# Mutational analysis of a minibinder against a carboxylic ester hydrolase

The target is a carboxylic ester hydrolase from Dikarya.

Target sequence: MEVDYALSTYSADAARVYVVGTSSGAMMGNVLAAVYPDVFAAVSVYSGDAAGCMAVPDGTPPNPYDPCGLGRIVKTPQQWGDIVRGYNPGFAGPWPRMQIWHGTSDATVVYQNFIEELKEWSNVHAVSFAKNSTNTPQAGYTRMTYGDGTKLTGYSALGVGHTVPVHPAEALSFFTL

Starting binder sequence: PKVENGIFTNDRVIGNIRLRVIAKGDIIILEMEADPKPPWEEDREEAFKFLMESKKMYEEIKKSQ

Predicted starting complex, target first:
């Protein structure tokens, strides 16, 4: 049937599908990685929030109080990881590799969301914080390496607001392209 | 969808998110840009379908070359 053919086609080599997302696109990128983990090899996201933080049913009225954007939803790495694993019980990996960017002065989707994303994906990937590299890739940016850096990296952009300039070279390098 | 200089692109707007699939060779990239808003559950499924449809279109184009 067409569904069986499509599944066979999609199983061929998911290692070459990637996501880049900013703001709501970063939030969607985290969600897509969590819900469809067998599709994506790696994801690079800017100024987002953790998968599962704000997913609401269609038709939910706009909430003038945004607890995720305001950084008020704080969970342990285990709690976040359990949410992600809960979307696909039995999925054994490999999970999408994650590169995450956030400005420390983001007043729209506050910086705590960066920390929550790192908790989430470090638990899912079973990696721990390893080191900071200051002024990387540029002055005021700190690259945060988890494990050996291939599965999860974070970039903290000191003094940068909601619009973190995209870094295509860093994304392509992380994607191994 | 367009093919220029061996680069496939396909664009769509879902909710407040602007989506673009870019493909060349064996590489597919989904780009998503938008104002800060939480995604809806139906938007997630629609975004996934758009990616899979774009991938299918691209693979058919590749096969005919």
């Amino acid at each position: 049937m067409e569904v069986d053919y499509a599944l066979s086609t999609y199983s061929a080599d998911a290692a070459r599908v990637y996501v880049v997302g900013t703001s709501s696109g970063a939030m969607m990128g985290n969600v897509l990685a969590a819900v469809y983990p067998d599709v994506f090899a790696a994801v690079s996201v800017y100024s987002g929030d953790a998968a599962g933080c704000m997913a609401v049913p269609d038709g939910t009225p706009p909430n003038p109080y945004d607890p995720c954007g305001l950084g008020r939803i704080v969970k342990t790495p285990q709690q976040w990881g359990d949410i992600v694993r809960g979307y696909n019980p039995g999925f054994a990996g490999p999970w999408p590799r994650m590169q995450i960017w956030h400005g420390t002065s983001d007043a729209t989707v506050v910086y705590q969301n960066f920390i929550e994303e790192l908790k989430e994906w470090s638990n899912v990937h079973a990696v721990s914080f390893a080191k900071n590299s200051t002024n990387t890739p540029q002055a005021g940016y700190t690259r945060m390496t988890y494990g050996d850096g291939t599965k999860l990296t974070g970039y903290s952009a000191l003094g940068v607001g909601h619009t973190v300039p995209v870094h295509p070279a860093e994304a392509l390098s992380f994607f191994t392209l | 969808p367009k093919v220029e200089n061996g680069i496939f692109t396909n664009d769509r707007v879902i909710g407040n998110i602007r989506l673009r699939v870019i493909a060349k060779g064996d590489i597919i990239i989904l780009e998503m840009e938008a104002d800060p808003k939480p995604p809806w559950e139906e938007d997630r499924e629609e975004a996934f379908k758009f990616l899979m449809e774009s991938k299918k279109m691209y693979e058919e184009i590749k096969k005919s070359q």

All structures and outcomes described here are computed predictions, not measurements.

## 1. Binder positions 30, 36 and 48

Introducing Leu30 to Lys, Pro36 to Ser and Phe48 to Met gives a large decline in predicted binding. In the starting design, Leu30 forms backbone hydrogen bonds with target Tyr18 and Val20, Pro36 rests against target Thr108 and His162, and Phe48 meets target Tyr36 and Val39. The variant cannot be placed reliably, so its contacts are unknown. Burying a lysine charge beside the paired strands is a plausible cause, but no mutation is isolated. The starting design remains the current lead.

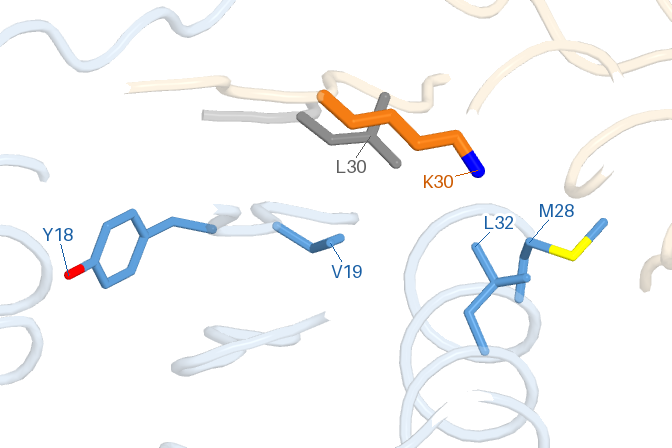
Leu30 to Lys, with the old side chain in gray, the new one in orange, and target Tyr18, Val19, Met28 and Leu32 in blue. In every panel, a dashed line is a polar contact in that particular model; some don't hold up in repeat predictions, and the text doesn't count them.

## 2. Binder positions 48, 51 and 56

The modeled complex suggests that Phe48 to Val, Leu51 to Pro and Lys56 to Thr, all in the helix, leave binding about the same. Val48 gives up target Tyr36 and Val39, and Pro51 loses target Phe40. The binder shifts, bringing Thr56 against target Pro168 and binder Phe8 against target Tyr10, which may offset the losses. The mutations are not kept.

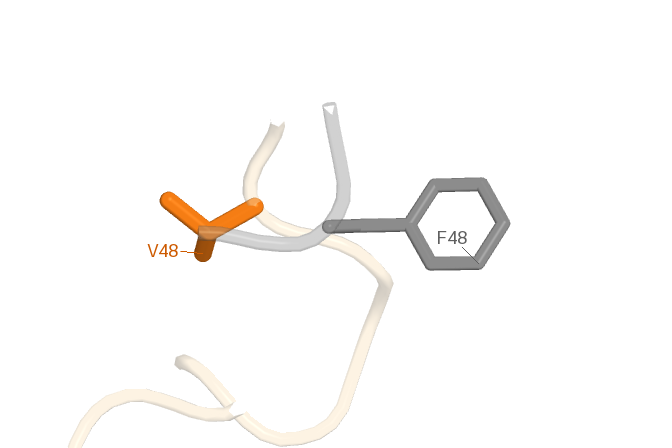
Phe48 to Val, with the old binder superposed on the new pose and no target residue near enough to draw.

## 3. Binder position 40

Trp40 to Thr probably makes a better binder, according to the prediction. The tryptophan, in a loop, only grazes target Thr60, and threonine has no persistent partner. The contacts do not explain the gain, although a small polar residue may suit this loop better than a large ring with little to rest on. This variant becomes the current lead.

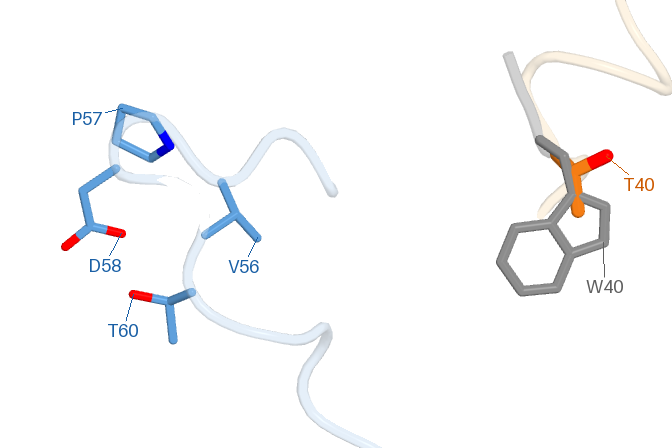
Trp40 to Thr, with target Val56, Pro57, Asp58 and Thr60.

## 4. Binder position 29

For Ile29 to Trp, the model expects binding to fall. Ile29, on the strand that pairs with the target, lightly brushes target Tyr18 and Val20, whereas tryptophan reaches target Val20, Leu172, Phe175 and Leu177. The added hydrophobic contact does not account for a loss; perhaps the bulky ring strains the pairing. Ile29 stays.

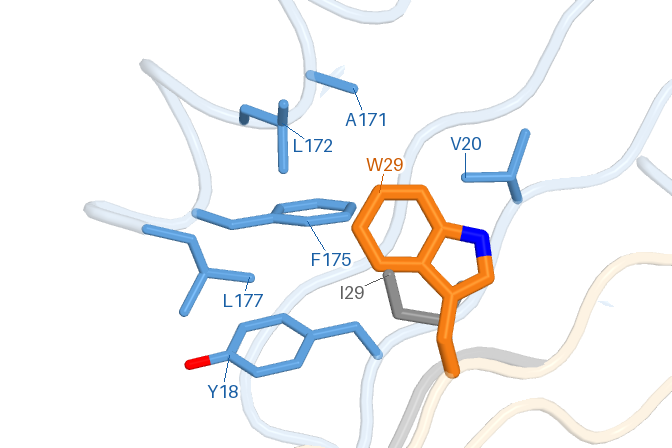
Ile29 to Trp, with target Tyr18, Val20, Leu172, Phe175 and Leu177.

## 5. Binder positions 44, 55 and 63

After Arg44 to Lys, Lys55 to Arg and Lys63 to Glu, the binder is predicted to lose affinity relative to the current lead. Arg44, in the helix, lies across target Met28, Val31, Val35 and Tyr36 and hydrogen bonds to that tyrosine. Lysine preserves the charge but reaches only Met28 and Val31. Position 55 remains marginal and position 63 makes no steady contact, so position 44 is the likeliest, though unproven, cause. The variant is set aside.

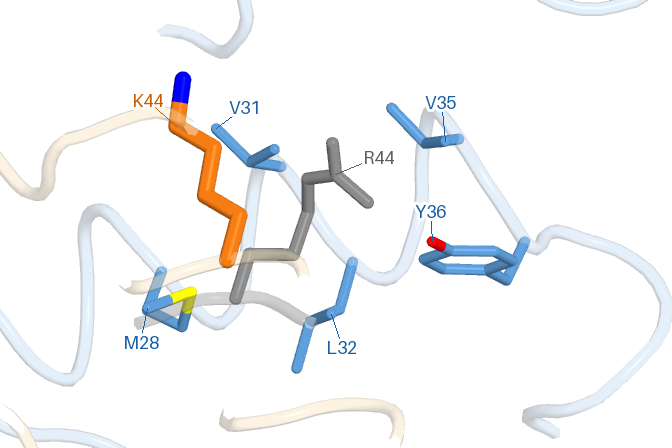
Arg44 to Lys, with target Met28, Val31, Leu32, Val35 and Tyr36.

## 6. Binder positions 45, 48 and 55

Relative to the current lead, a variant with Glu45 to Met, Phe48 to Ile and Lys55 to Tyr is expected to bind about the same. Position 45 still only skims target Tyr36. Ile48 keeps that tyrosine and exchanges target Val39 for Leu32 and Phe40, while Tyr55 settles against target Tyr10. Binder Ile17 and Ala47 both lose target Met28, possibly cancelling any benefit. Nothing is carried forward.

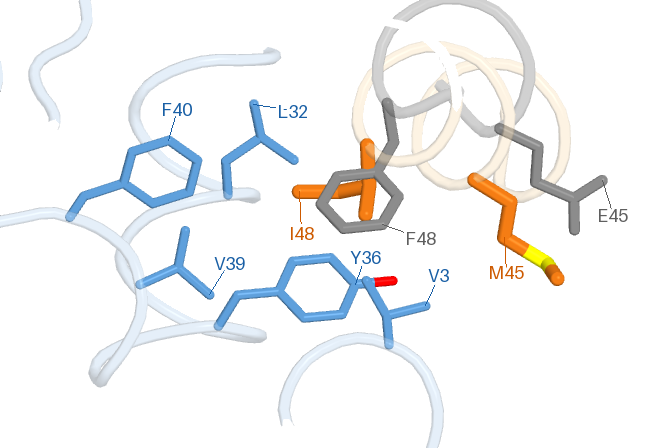
Phe48 to Ile and Glu45 to Met, with target Leu32, Tyr36, Val39 and Phe40.

## 7. Binder position 62

Introducing Lys62 to Arg produces no clear shift in predicted binding. Neither residue, late in the helix, engages the target steadily. A salt bridge appears between binder Asp26 and target Arg16 without evident benefit, and Lys62 stays.

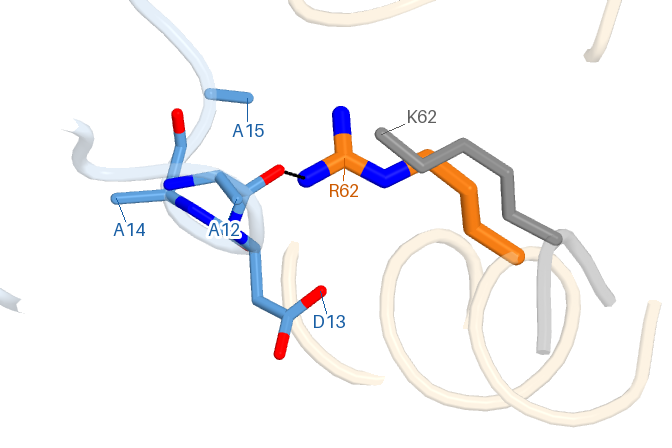
Lys62 to Arg, with target Ala12, Asp13, Ala14 and Ala15.

## 8. Binder position 63

The modeled complex suggests that Lys63 to Arg leaves binding essentially unchanged. This fits a charge-preserving mutation at a helix position with no lasting target contact before or after. The current lead stands.

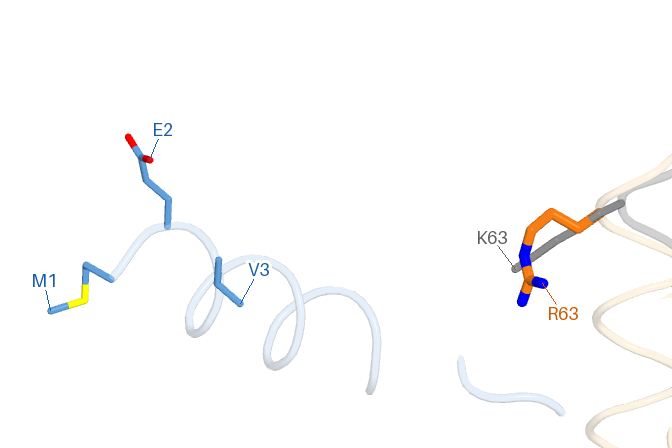
Lys63 to Arg, with target Met1, Glu2 and Val3.

## 9. Binder positions 44, 45 and 48

Arg44 to Leu, Glu45 to Lys and Phe48 to Leu are together predicted to make a better binder. Leu44 keeps target Met28 and Val31 and gains Leu32, giving up Val35 and Tyr36. Lys45 loses a glancing contact with target Tyr36, while Leu48 holds that tyrosine but not Val39. Leucine plausibly suits this hydrophobic target helix, and the charge reversal may suit a target that is acidic overall, but the contributions cannot be separated. All three mutations enter the current lead.

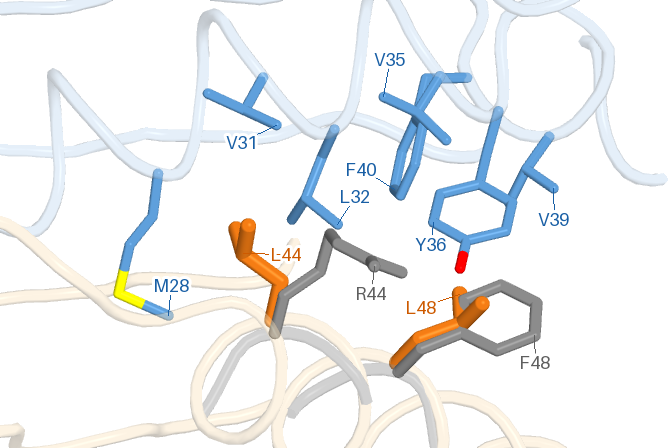
Arg44 to Leu and Phe48 to Leu, with target Met28, Val31, Leu32, Tyr36 and Val39.

## 10. Binder position 28

For Ile28 to Leu, the model expects binding to hold. Both strand residues touch target Val17 and form backbone hydrogen bonds with target Arg16 and Tyr18. Main-chain pairing apparently tolerates either isomer, and Ile28 is retained.

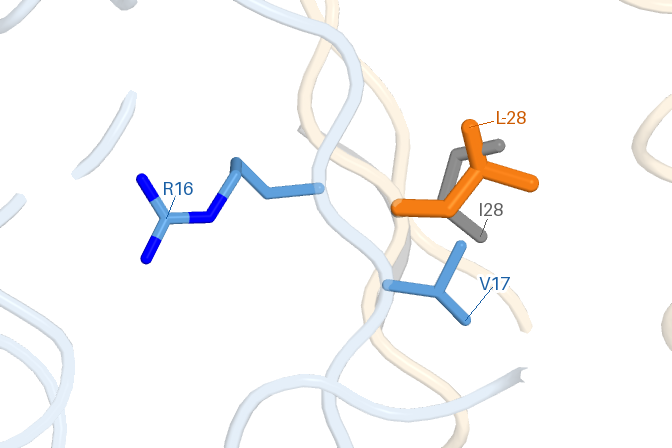
Ile28 to Leu, with target Arg16 and Val17.

## 11. Binder positions 33, 41 and 51

After Glu33 to Thr, Glu41 to Ser and Leu51 to Asp, the binder shows a large loss in computed affinity. Thr33 sits more firmly against target Thr22, and Ser41 removes a negative charge near target Asp58; both look benign. Asp51, however, trades hydrophobic contact with target Val17 and Phe40 for a hydrogen bond to target Tyr10. Placing a carboxylate at this nonpolar patch is the most plausible cause, though it is not tested alone. The variant is dropped.

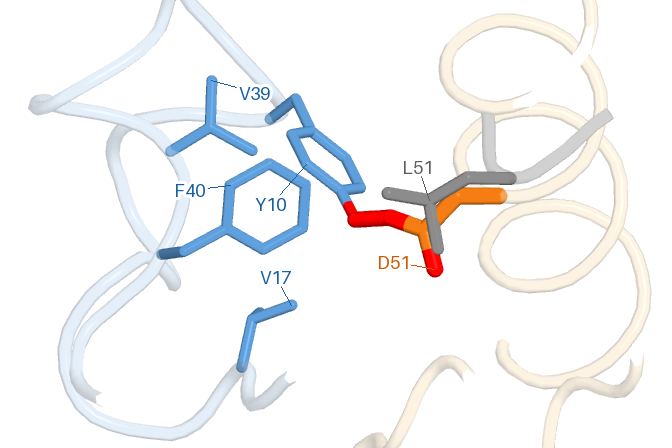
Leu51 to Asp, with target Tyr10, Val17, Val39 and Phe40.

## 12. Binder positions 17, 33 and 44

Relative to the current lead, a variant with Ile17 to Gln, Glu33 to Gly and Leu44 to Met is predicted to bind worse. Ile17 and Leu44 both press against target Met28, whereas Gln17 only brushes it and Met44 retains just target Val31 and Leu32. Position 33 stays in faint contact with target Thr22. Poorer burial of Met28 may be responsible, as may a strand loosened by glycine. None of the mutations is kept.

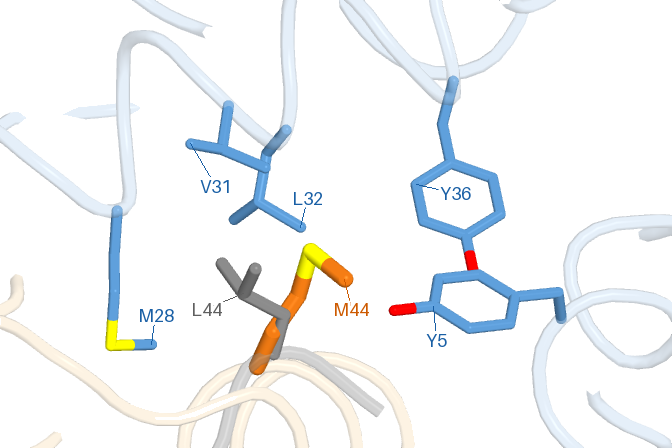
Leu44 to Met, with target Met28, Val31, Leu32 and Tyr36.

## 13. Binder position 44

Introducing Leu44 to Arg gives a large decline in predicted binding. Arginine recovers target Val35 and Tyr36, including the hydrogen bond, but loses target Leu32. With leucine at binder position 48, a compact nonpolar residue appears to serve this patch better than a long charged one. Leu44 stays in the current lead.

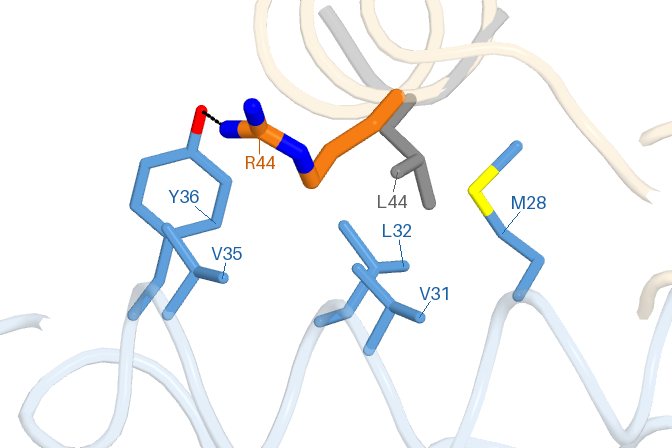
Leu44 to Arg, with target Met28, Val31, Leu32, Val35 and Tyr36.

## 14. Binder positions 32, 40 and 59

The modeled complex suggests that Met32 to Gly, Thr40 to Ile and Glu59 to Trp loosen binding. Gly32 preserves the strand's backbone hydrogen bonds with target Val20 and Thr22, but lacks the side chain that lies against target Gly25, Met28 and Leu32. Neither Ile40 nor Trp59 engages the target steadily, so the space left by methionine is the likeliest explanation. The current lead is unchanged.

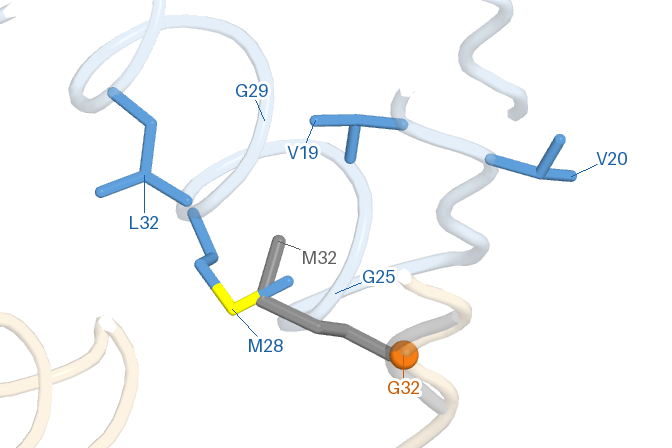
Met32 to Gly, with target Val20, Gly25, Met28 and Leu32.

## 15. Binder positions 34, 44 and 48

Ala34 to Gly, Leu44 to Arg and Leu48 to Phe probably make a better binder, by the model's estimate. Gly34, in a loop, keeps its backbone hydrogen bond to target Ser23 but no longer rests on target Ser24, which binder Ile17 and Asp35 now engage. Phe48 regains target Val39. Arg44 makes the same contacts as in trial 13, where the outcome is the opposite, so its value seems to depend on Gly34, Phe48 or both. This variant becomes the current lead.

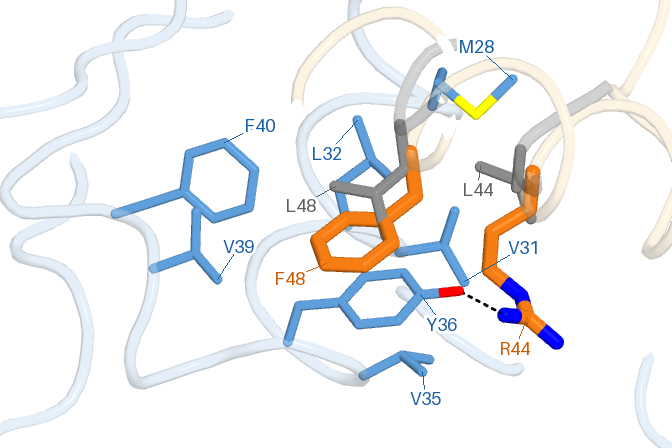
Leu44 to Arg and Leu48 to Phe, with target Met28, Val31, Val35, Tyr36 and Val39.

## 16. Binder positions 35, 44 and 48

For Asp35 to Lys, Arg44 to Leu and Phe48 to Tyr, the model expects binding to hold. Position 35 bonds to target Ser24 through the backbone, and that bond survives the charge reversal. Leu44 lacks arginine's hydrogen bond but covers the same residues and adds target Leu32. Tyr48 loses target Val39, which binder Met52 picks up. These exchanges appear to balance, and the current lead stands.

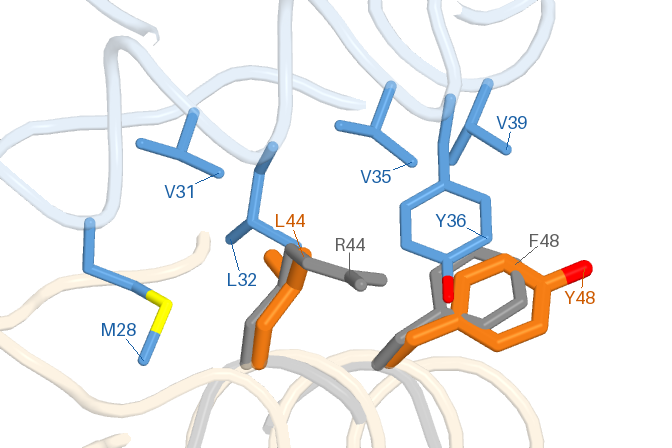
Arg44 to Leu and Phe48 to Tyr, with target Met28, Val31, Leu32, Val35, Tyr36 and Val39.

## 17. Binder positions 37, 43 and 48

After Lys37 to Arg, Asp43 to Met and Phe48 to Ile, predicted affinity is on a par with the current lead. Position 37 remains at the fringe of target Ser24 and Met27, as does position 43 at target Met28. Ile48 keeps target Tyr36 and Val39 and adds Phe40, while binder Arg44 loses target Met28, perhaps an even trade. The mutations are not kept.

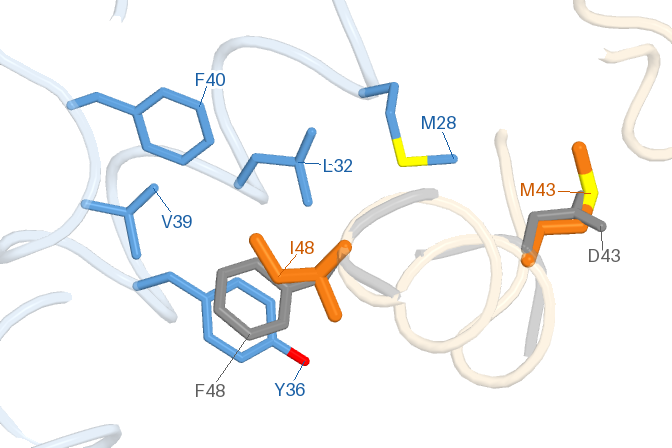
Phe48 to Ile and Asp43 to Met, with target Met28, Leu32, Tyr36, Val39 and Phe40.

## The final design and what the predictions favor

The best design is that of trial 15: PKVENGIFTNDRVIGNIRLRVIAKGDIIILEMEGDPKPPTEEDRKEAFKFLMESKKMYEEIKKSQ

It differs from the start by Ala34 to Gly, Trp40 to Thr and Glu45 to Lys, of which only Trp40 to Thr is tested alone. It is predicted to bind far better than the start, with a confidently modeled interface.

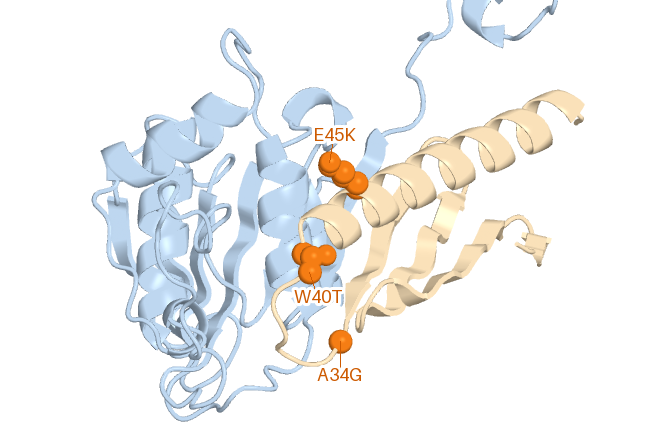
The final complex, with the target in pale blue, the binder in pale orange, and side chains that differ from the start as orange spheres.

The predictions favor a binder strand whose positions 28, 30 and 32 pair through the backbone with the target from Arg16 to Thr22, followed by a loop that hydrogen bonds to target Ser23 and Ser24. Nonpolar side chains support this pairing: Ile or Leu at 28, Ile17 and Met32 against target Met28, and Leu51 against target Val17 and Phe40.

Binder positions 44 and 48 cover the hydrophobic target surface from Met28 to Val39 and are best chosen in context. Leucine at 44 is accommodated in more than one background, whereas arginine fares well with Gly34 and Phe48 and poorly with Ala34 and Leu48. Position 48 appears to accept several hydrophobic or aromatic residues.

The predictions disfavor tryptophan at 29 and 40. On the weaker evidence of combined mutations, they also disfavor charge at 30 or 51, lysine at 44, and the loss of nonpolar side chains around target Met28.